Variants of a minibinder against an SH3 domain-containing protein

The target was an SH3 domain-containing protein from Pseudomonadota.

Target sequence: MADPQNRERFELRRQSDALVYVFVRRARPDGTVGYQRQDQDLWIEHRPDWGWVAWDPESGSCTGRPWNVLPADQGDHPPEGDWVSRKGAKSYVYRLVYVS

Starting binder sequence: MRRRERRERRRRLRRASKKVKRVLKKARKEIKRLKKEGKLTPEVLRKIRRKALRKVRKIVEEEKVHGGLIDQVNFYFEAIFERSFQ

All structures were predicted, and every binding outcome was inferred from them rather than measured.

The first variant put tryptophan in place of Gly68 and serine in place of Phe75, both in the binder's third helix, and what this produced was weaker predicted binding. Gly68 had made backbone hydrogen bonds to the target's Asp49 and Arg65, while Phe75 had lain across the target's strands at Cys62 to Arg65, Val84 and Arg86. The variant could not be placed on the target with confidence. Added bulk at one site or loss of the ring at the other could have been responsible.

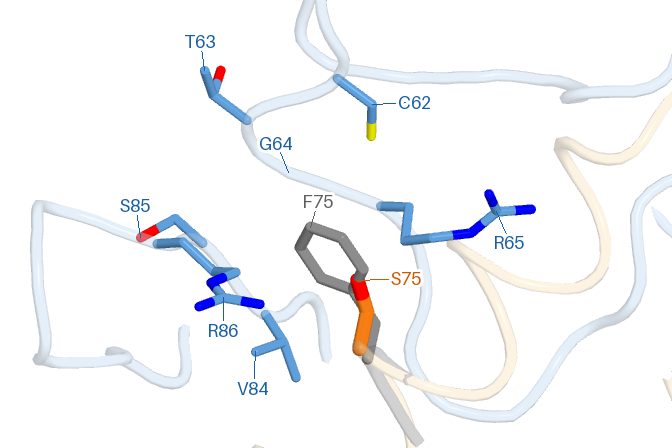
Serine in place of Phe75, overlaid on the earlier pose near target Cys62 to Arg65 and Val84 to Arg86, with the old side chain gray, the new one orange and target residues blue. Here and below, any dashes link polar atoms that lie close in one sampled model; the text follows the consensus of the predictions, so the two can differ.

Versus the best design so far, still the starting one, the variant with histidine in place of Gln72 and leucine in place of Phe75 was predicted to be the weaker binder. Gln72, in the third helix, had touched target Leu70 and hydrogen-bonded to target Arg65 and the backbone of Pro66 and Trp67. No reliable binding arrangement emerged. Histidine may have failed to reproduce the amide's bonds, and leucine offered less flat surface than phenylalanine, but the two effects could not be separated.

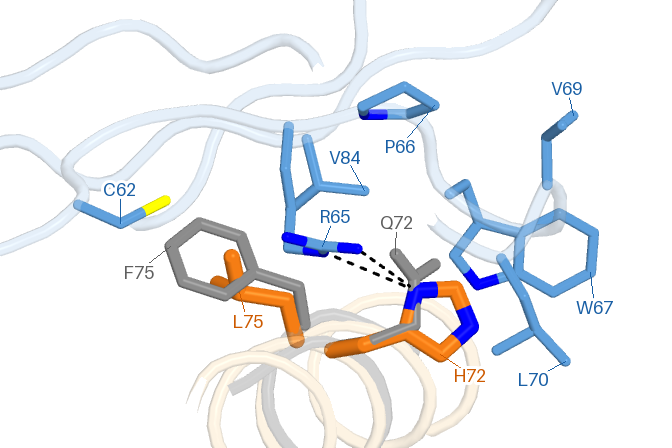
Histidine in place of Gln72 and leucine in place of Phe75, near target Arg65, Pro66, Trp67, Leu70 and Val84.

After glutamine went in place of Leu13 and aspartate in place of Tyr76, the predicted affinity was lower. Leu13, in the binder's first helix, had rested against target Ala72, and Tyr76, in the third, against target Trp67 and Asn68. Both changes traded packing surface for a more polar group, so either might explain why the binder's position became uncertain.

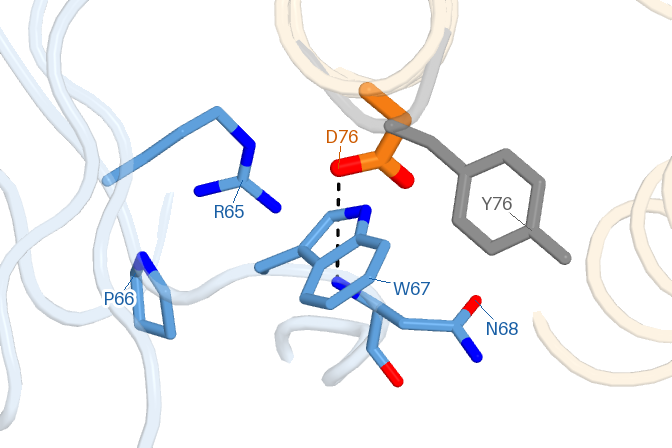
Aspartate in place of Tyr76, beside target Arg65 to Asn68.

Arginine in place of Leu69, compared with the best design so far, was predicted to reduce affinity. The leucine, early in the third helix, had leaned on target Pro71, and with arginine there the complex was poorly defined. A proline ring offers nonpolar surface and nothing to balance a charge, which plausibly made leucine the better neighbor.

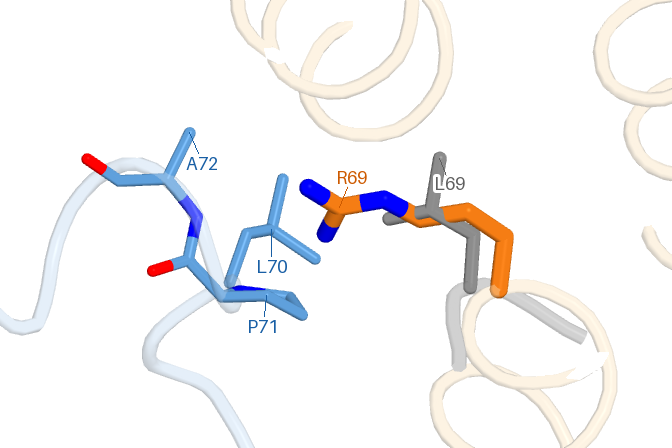
Arginine in place of Leu69, overlaid on the earlier pose beside target Leu70, Pro71 and Ala72.

What glutamate in place of Lys21 and tyrosine in place of Asp71 produced was weaker modelled binding. Lys21, in the first helix, had lain along target Leu70 and formed a salt bridge with target Asp73. Asp71, in the third, had touched target Trp50 and paired with target Arg65. The variant had no dependable placement, perhaps because it gave up both complementary charges, though neither change could be blamed individually.

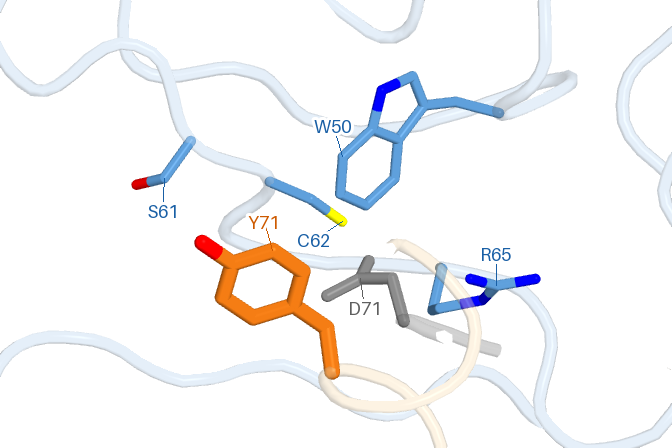
Tyrosine in place of Asp71, near target Trp50, Ser61, Cys62 and Arg65.

Against the best design so far, the variant with only asparagine in place of Phe75 was expected to be the weaker binder. A small polar amide replaced the ring that had covered the target's strands around Gly64 and Val84, and the prediction no longer settled on a clear complex. Made alone, this change suggested that the patch needed a broad hydrophobic side chain.

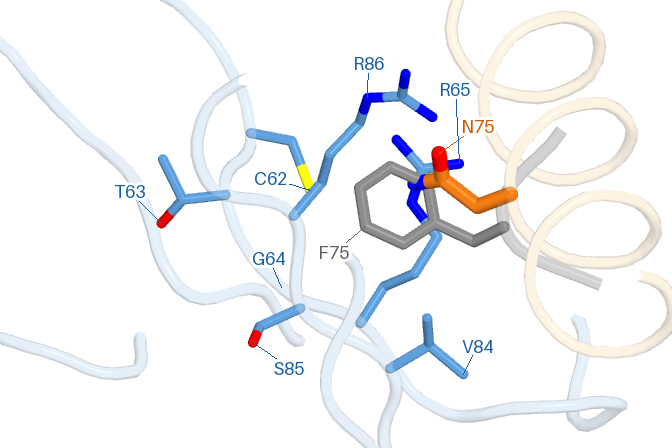
Asparagine in place of Phe75, over target Cys62 to Arg65 and Val84 to Arg86.

With phenylalanine in place of Leu13, the computed affinity was lower. Leucine's contact with target Ala72 gave way to an uncertain placement of the whole binder. Since both side chains are hydrophobic, size or shape seemed the likelier cause, with the rigid ring perhaps fitting less well beside the target's short helix.

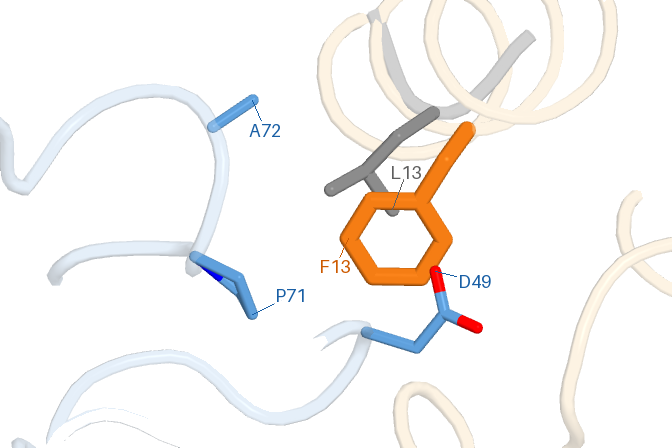
Phenylalanine in place of Leu13, near target Asp49, Pro71 and Ala72.

Serine in place of Asn74 was predicted to enhance affinity relative to the best design so far. The asparagine, in the third helix, had made no consistent contact with the target, whereas serine hydrogen-bonded to target Arg86. Its shorter side chain apparently held an oxygen where the arginine could reach it. The change was carried forward.

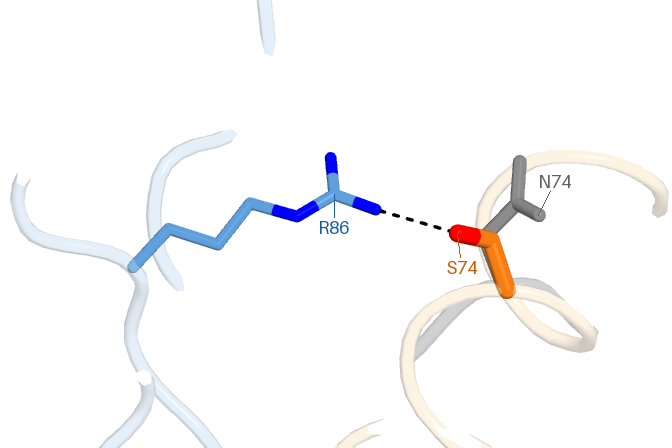
Serine in place of Asn74, beside target Arg86.

On the design now carrying Ser74, tyrosine in place of Arg9 produced much weaker predicted binding. In that design Arg9, in the first helix, had lain against target Asp49 and formed a salt bridge with it. The tyrosine variant lacked a trustworthy bound arrangement, possibly because a neutral ring could not replace the attraction between opposite charges.

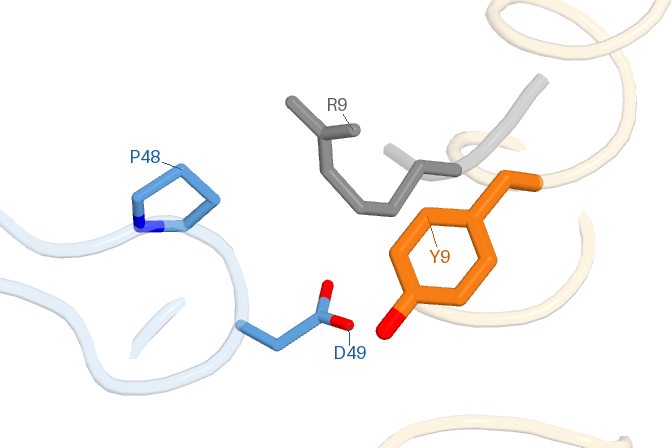
Tyrosine in place of Arg9, overlaid on the earlier pose near target Pro48 and Asp49.

Versus the best design so far, the variant with glycine in place of Asp71 was modelled as by far the weaker binder. The aspartate had touched target Trp50 and, in this design, bridged to both Arg65 and Arg86 of the target. With glycine the binder could not be positioned reliably. Losing the carboxylate was a likely cause, and glycine's flexibility may also have loosened the third helix.

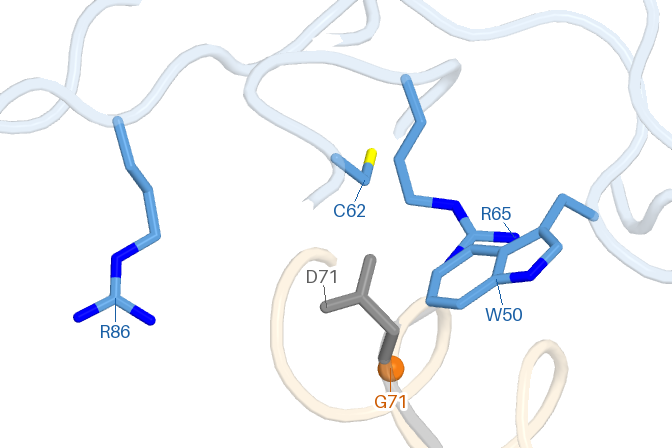
Glycine in place of Asp71, near target Trp50, Cys62, Arg65 and Arg86.

After aspartate went in place of Glu78, in the third helix, the predicted affinity was much higher. Aspartate kept the salt bridge to target Arg86 and the hydrogen bond to target Ser91, but not glutamate's packing against that arginine. Elsewhere, binder Arg9 stopped resting on target Asp49, and binder Arg49 came near the like-charged target Arg86. These contacts did not explain so large a gain, although a shorter side chain may have given up less freedom to make the same bonds. Asp78 was kept alongside Ser74.

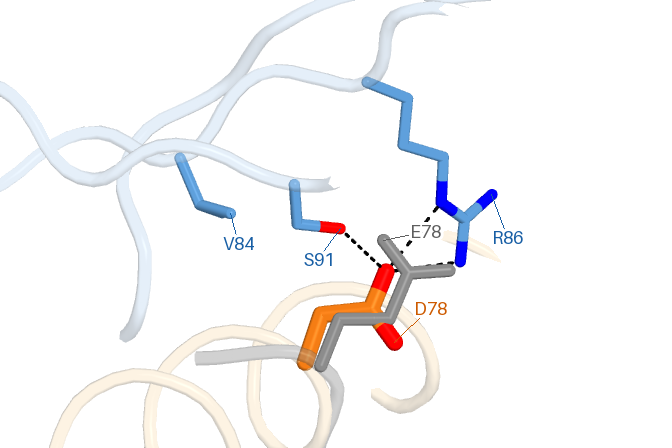
Aspartate in place of Glu78, beside target Val84, Arg86 and Ser91.

Serine in place of Ala79, compared with this new best design, was predicted to reduce affinity sharply. The alanine's methyl group, on the third helix, had sat against target Trp67, and the serine variant yielded no convincing complex. A hydroxyl is costly to bury without a partner, which may be why so small a change mattered so much.

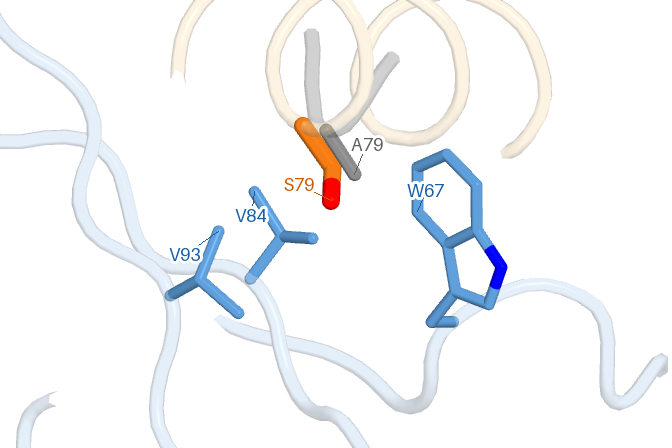
Serine in place of Ala79, near target Trp67, Val84 and Val93.

What alanine in place of Ser74 produced was far weaker computed binding. The hydrogen bond to target Arg86 disappeared, and alanine only grazed that residue. Because alanine is essentially serine without its hydroxyl, and usually suits a helix better, the result pointed to the hydrogen bond, more than small size, as the source of serine's benefit.

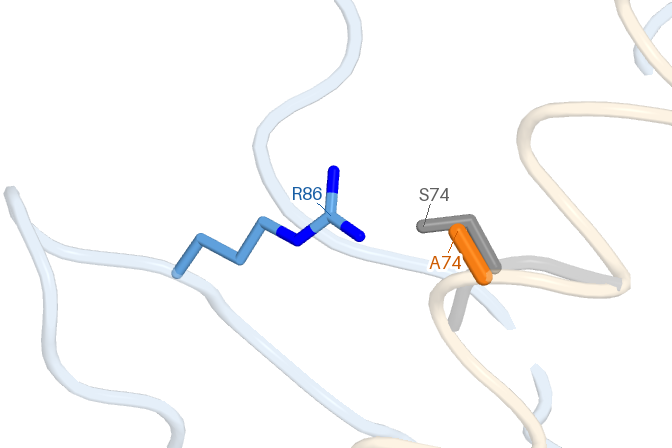
Alanine in place of Ser74, beside target Arg86.

Set against the best design so far, the variant with arginine in place of Leu13 was predicted to be much the weaker binder. Arginine formed a salt bridge with target Asp49 but lost leucine's contact with target Ala72. The new ion pair, competing with water, presumably did not repay the loss of a close nonpolar fit.

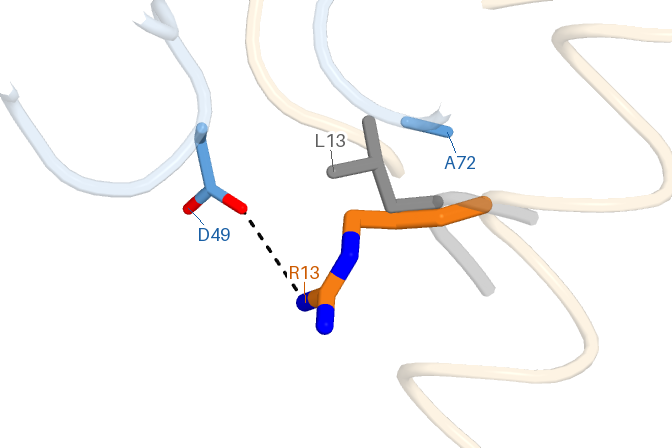
Arginine in place of Leu13, near target Asp49 and Ala72.

With tyrosine in place of Leu13, the modelled affinity was lower. Tyrosine kept the contact with target Ala72, extended over target Asp49 and Pro71, and hydrogen-bonded to the backbone of that aspartate. The added contacts did not account for the decline, although it agreed with the phenylalanine variant in suggesting that an aromatic ring suited this position less well than leucine.

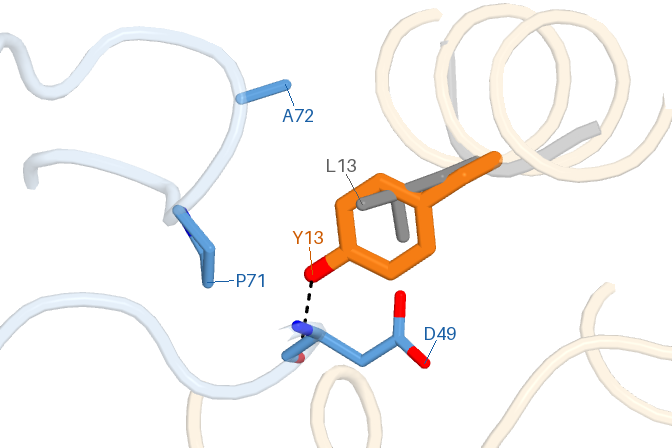
Tyrosine in place of Leu13, near target Asp49, Pro71 and Ala72.

Tyrosine in place of Asp71, this time alone, was predicted to reduce affinity greatly from that of the best design so far. Aspartate had sat against target Trp50 and paired with target Arg65 and Arg86, while tyrosine left the binding arrangement unresolved. With both a smaller and a larger neutral residue faring badly, the negative charge appeared to be what the site favored.

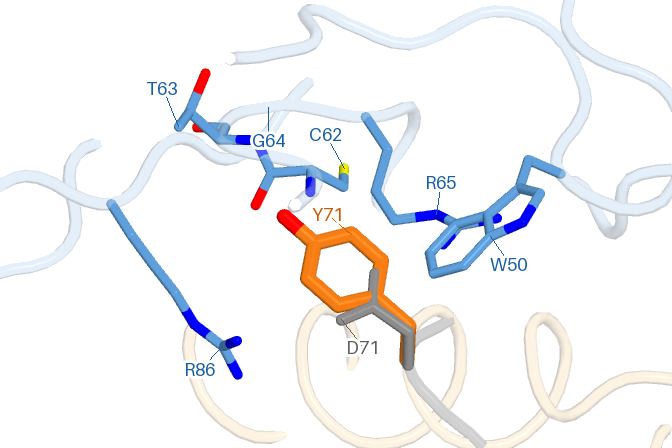
Tyrosine in place of Asp71, overlaid on the earlier pose near target Trp50, Arg65 and Arg86.

Glutamate in place of Lys21, together with glycine in place of Arg28, produced much weaker predicted binding. Glutamate still touched target Leu70 but brought a like charge close to target Asp73, formerly a salt-bridge partner. Binder Asp71 also lost its bridge to target Arg65, while binder Leu69 gained contact with target Pro71 and binder Tyr76 a backbone hydrogen bond to target Trp67. Repulsion was a plausible cause. However, although position 28 had no lasting target contact before or after, glycine there could have destabilized the first helix.

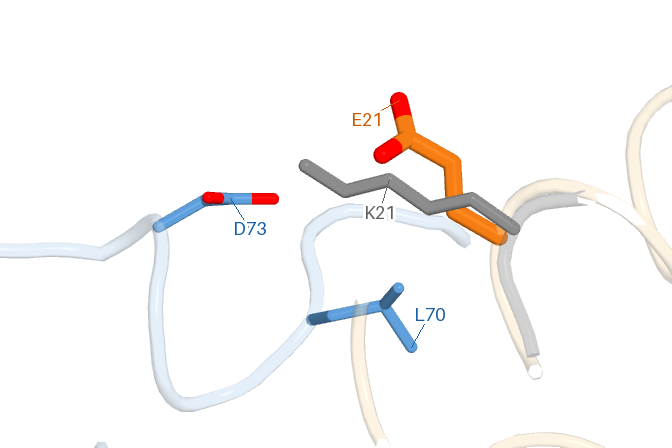
Glutamate in place of Lys21, beside target Leu70 and Asp73.

Versus the best design so far, the variant with arginine in place of Gly68 was expected to be a far weaker binder. Glycine's backbone had hydrogen-bonded to target Asp49 and Arg65, and with arginine no firm placement was found. Such a close approach probably left little room for a large side chain, a reading also consistent with the earlier variant containing tryptophan there.

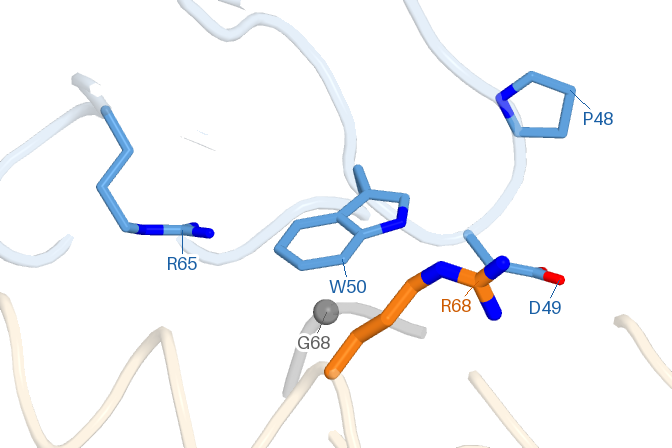
Arginine in place of Gly68, overlaid on the earlier pose near target Pro48, Asp49, Trp50 and Arg65.

After leucine went in place of Arg28 and phenylalanine in place of Tyr76, the predicted affinity was higher. Phenylalanine lay against target Trp67 and Asn68 as tyrosine had, position 28 still made no regular target contact, and binder Leu13 gained contact with target Asp49. Dropping the hydroxyl may have eased burial of the ring, or leucine may have influenced the first helix, but neither change was tested alone. Both were kept.

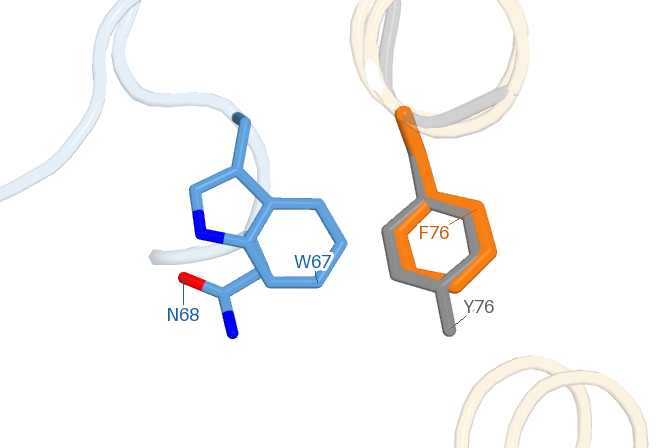
Phenylalanine in place of Tyr76, beside target Trp67 and Asn68.

That variant was the best overall. It differed from the start by Leu28, Ser74, Phe76 and Asp78, had a confidently modelled interface, and was predicted to bind far more tightly than the starting design.

Final binder sequence: MRRRERRERRRRLRRASKKVKRVLKKALKEIKRLKKEGKLTPEVLRKIRRKALRKVRKIVEEEKVHGGLIDQVSFFFDAIFERSFQ

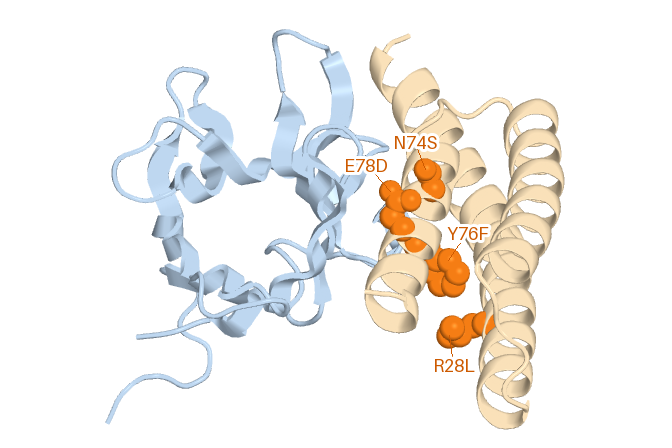
The final complex, with the target pale blue, the binder pale orange and the side chains that differ from the start as orange spheres.

Overall, the predictions favored an interface carried by the binder's third helix, with oxygen-bearing side chains facing the target's Arg65 and Arg86. Binder Asp71 paired with Arg65, and binder Gln72 bonded to that arginine and the adjoining target backbone. Target Arg86 was best served by short partners, a hydroxyl at binder position 74 and aspartate at 78. Nonpolar packing came from the binder's Phe75 across the target's strands, and from its Phe76, small Ala79 and Ile80 around target Trp67. Binder Glu82 touched target Ser91 and Val93, and binder Arg83 paired with target Asp82, though positions 80, 82 and 83 were never varied.

On the binder's first helix, the predictions preferred leucine at 13 to every replacement tried, and the best design kept Val20 and Lys21 against target Leu70, with the lysine's charge facing target Asp73. They disfavored bulk at binder position 68, arginine at 69, loss of the acid at 71, polar residues at 75 or 79, and tyrosine at 9 while arginine there paired with target Asp49. Changes at 21 and 72, and aspartate at 76, fared poorly only in combinations, so the case against them was less certain. Extra contacts alone were no guarantee of tighter predicted binding.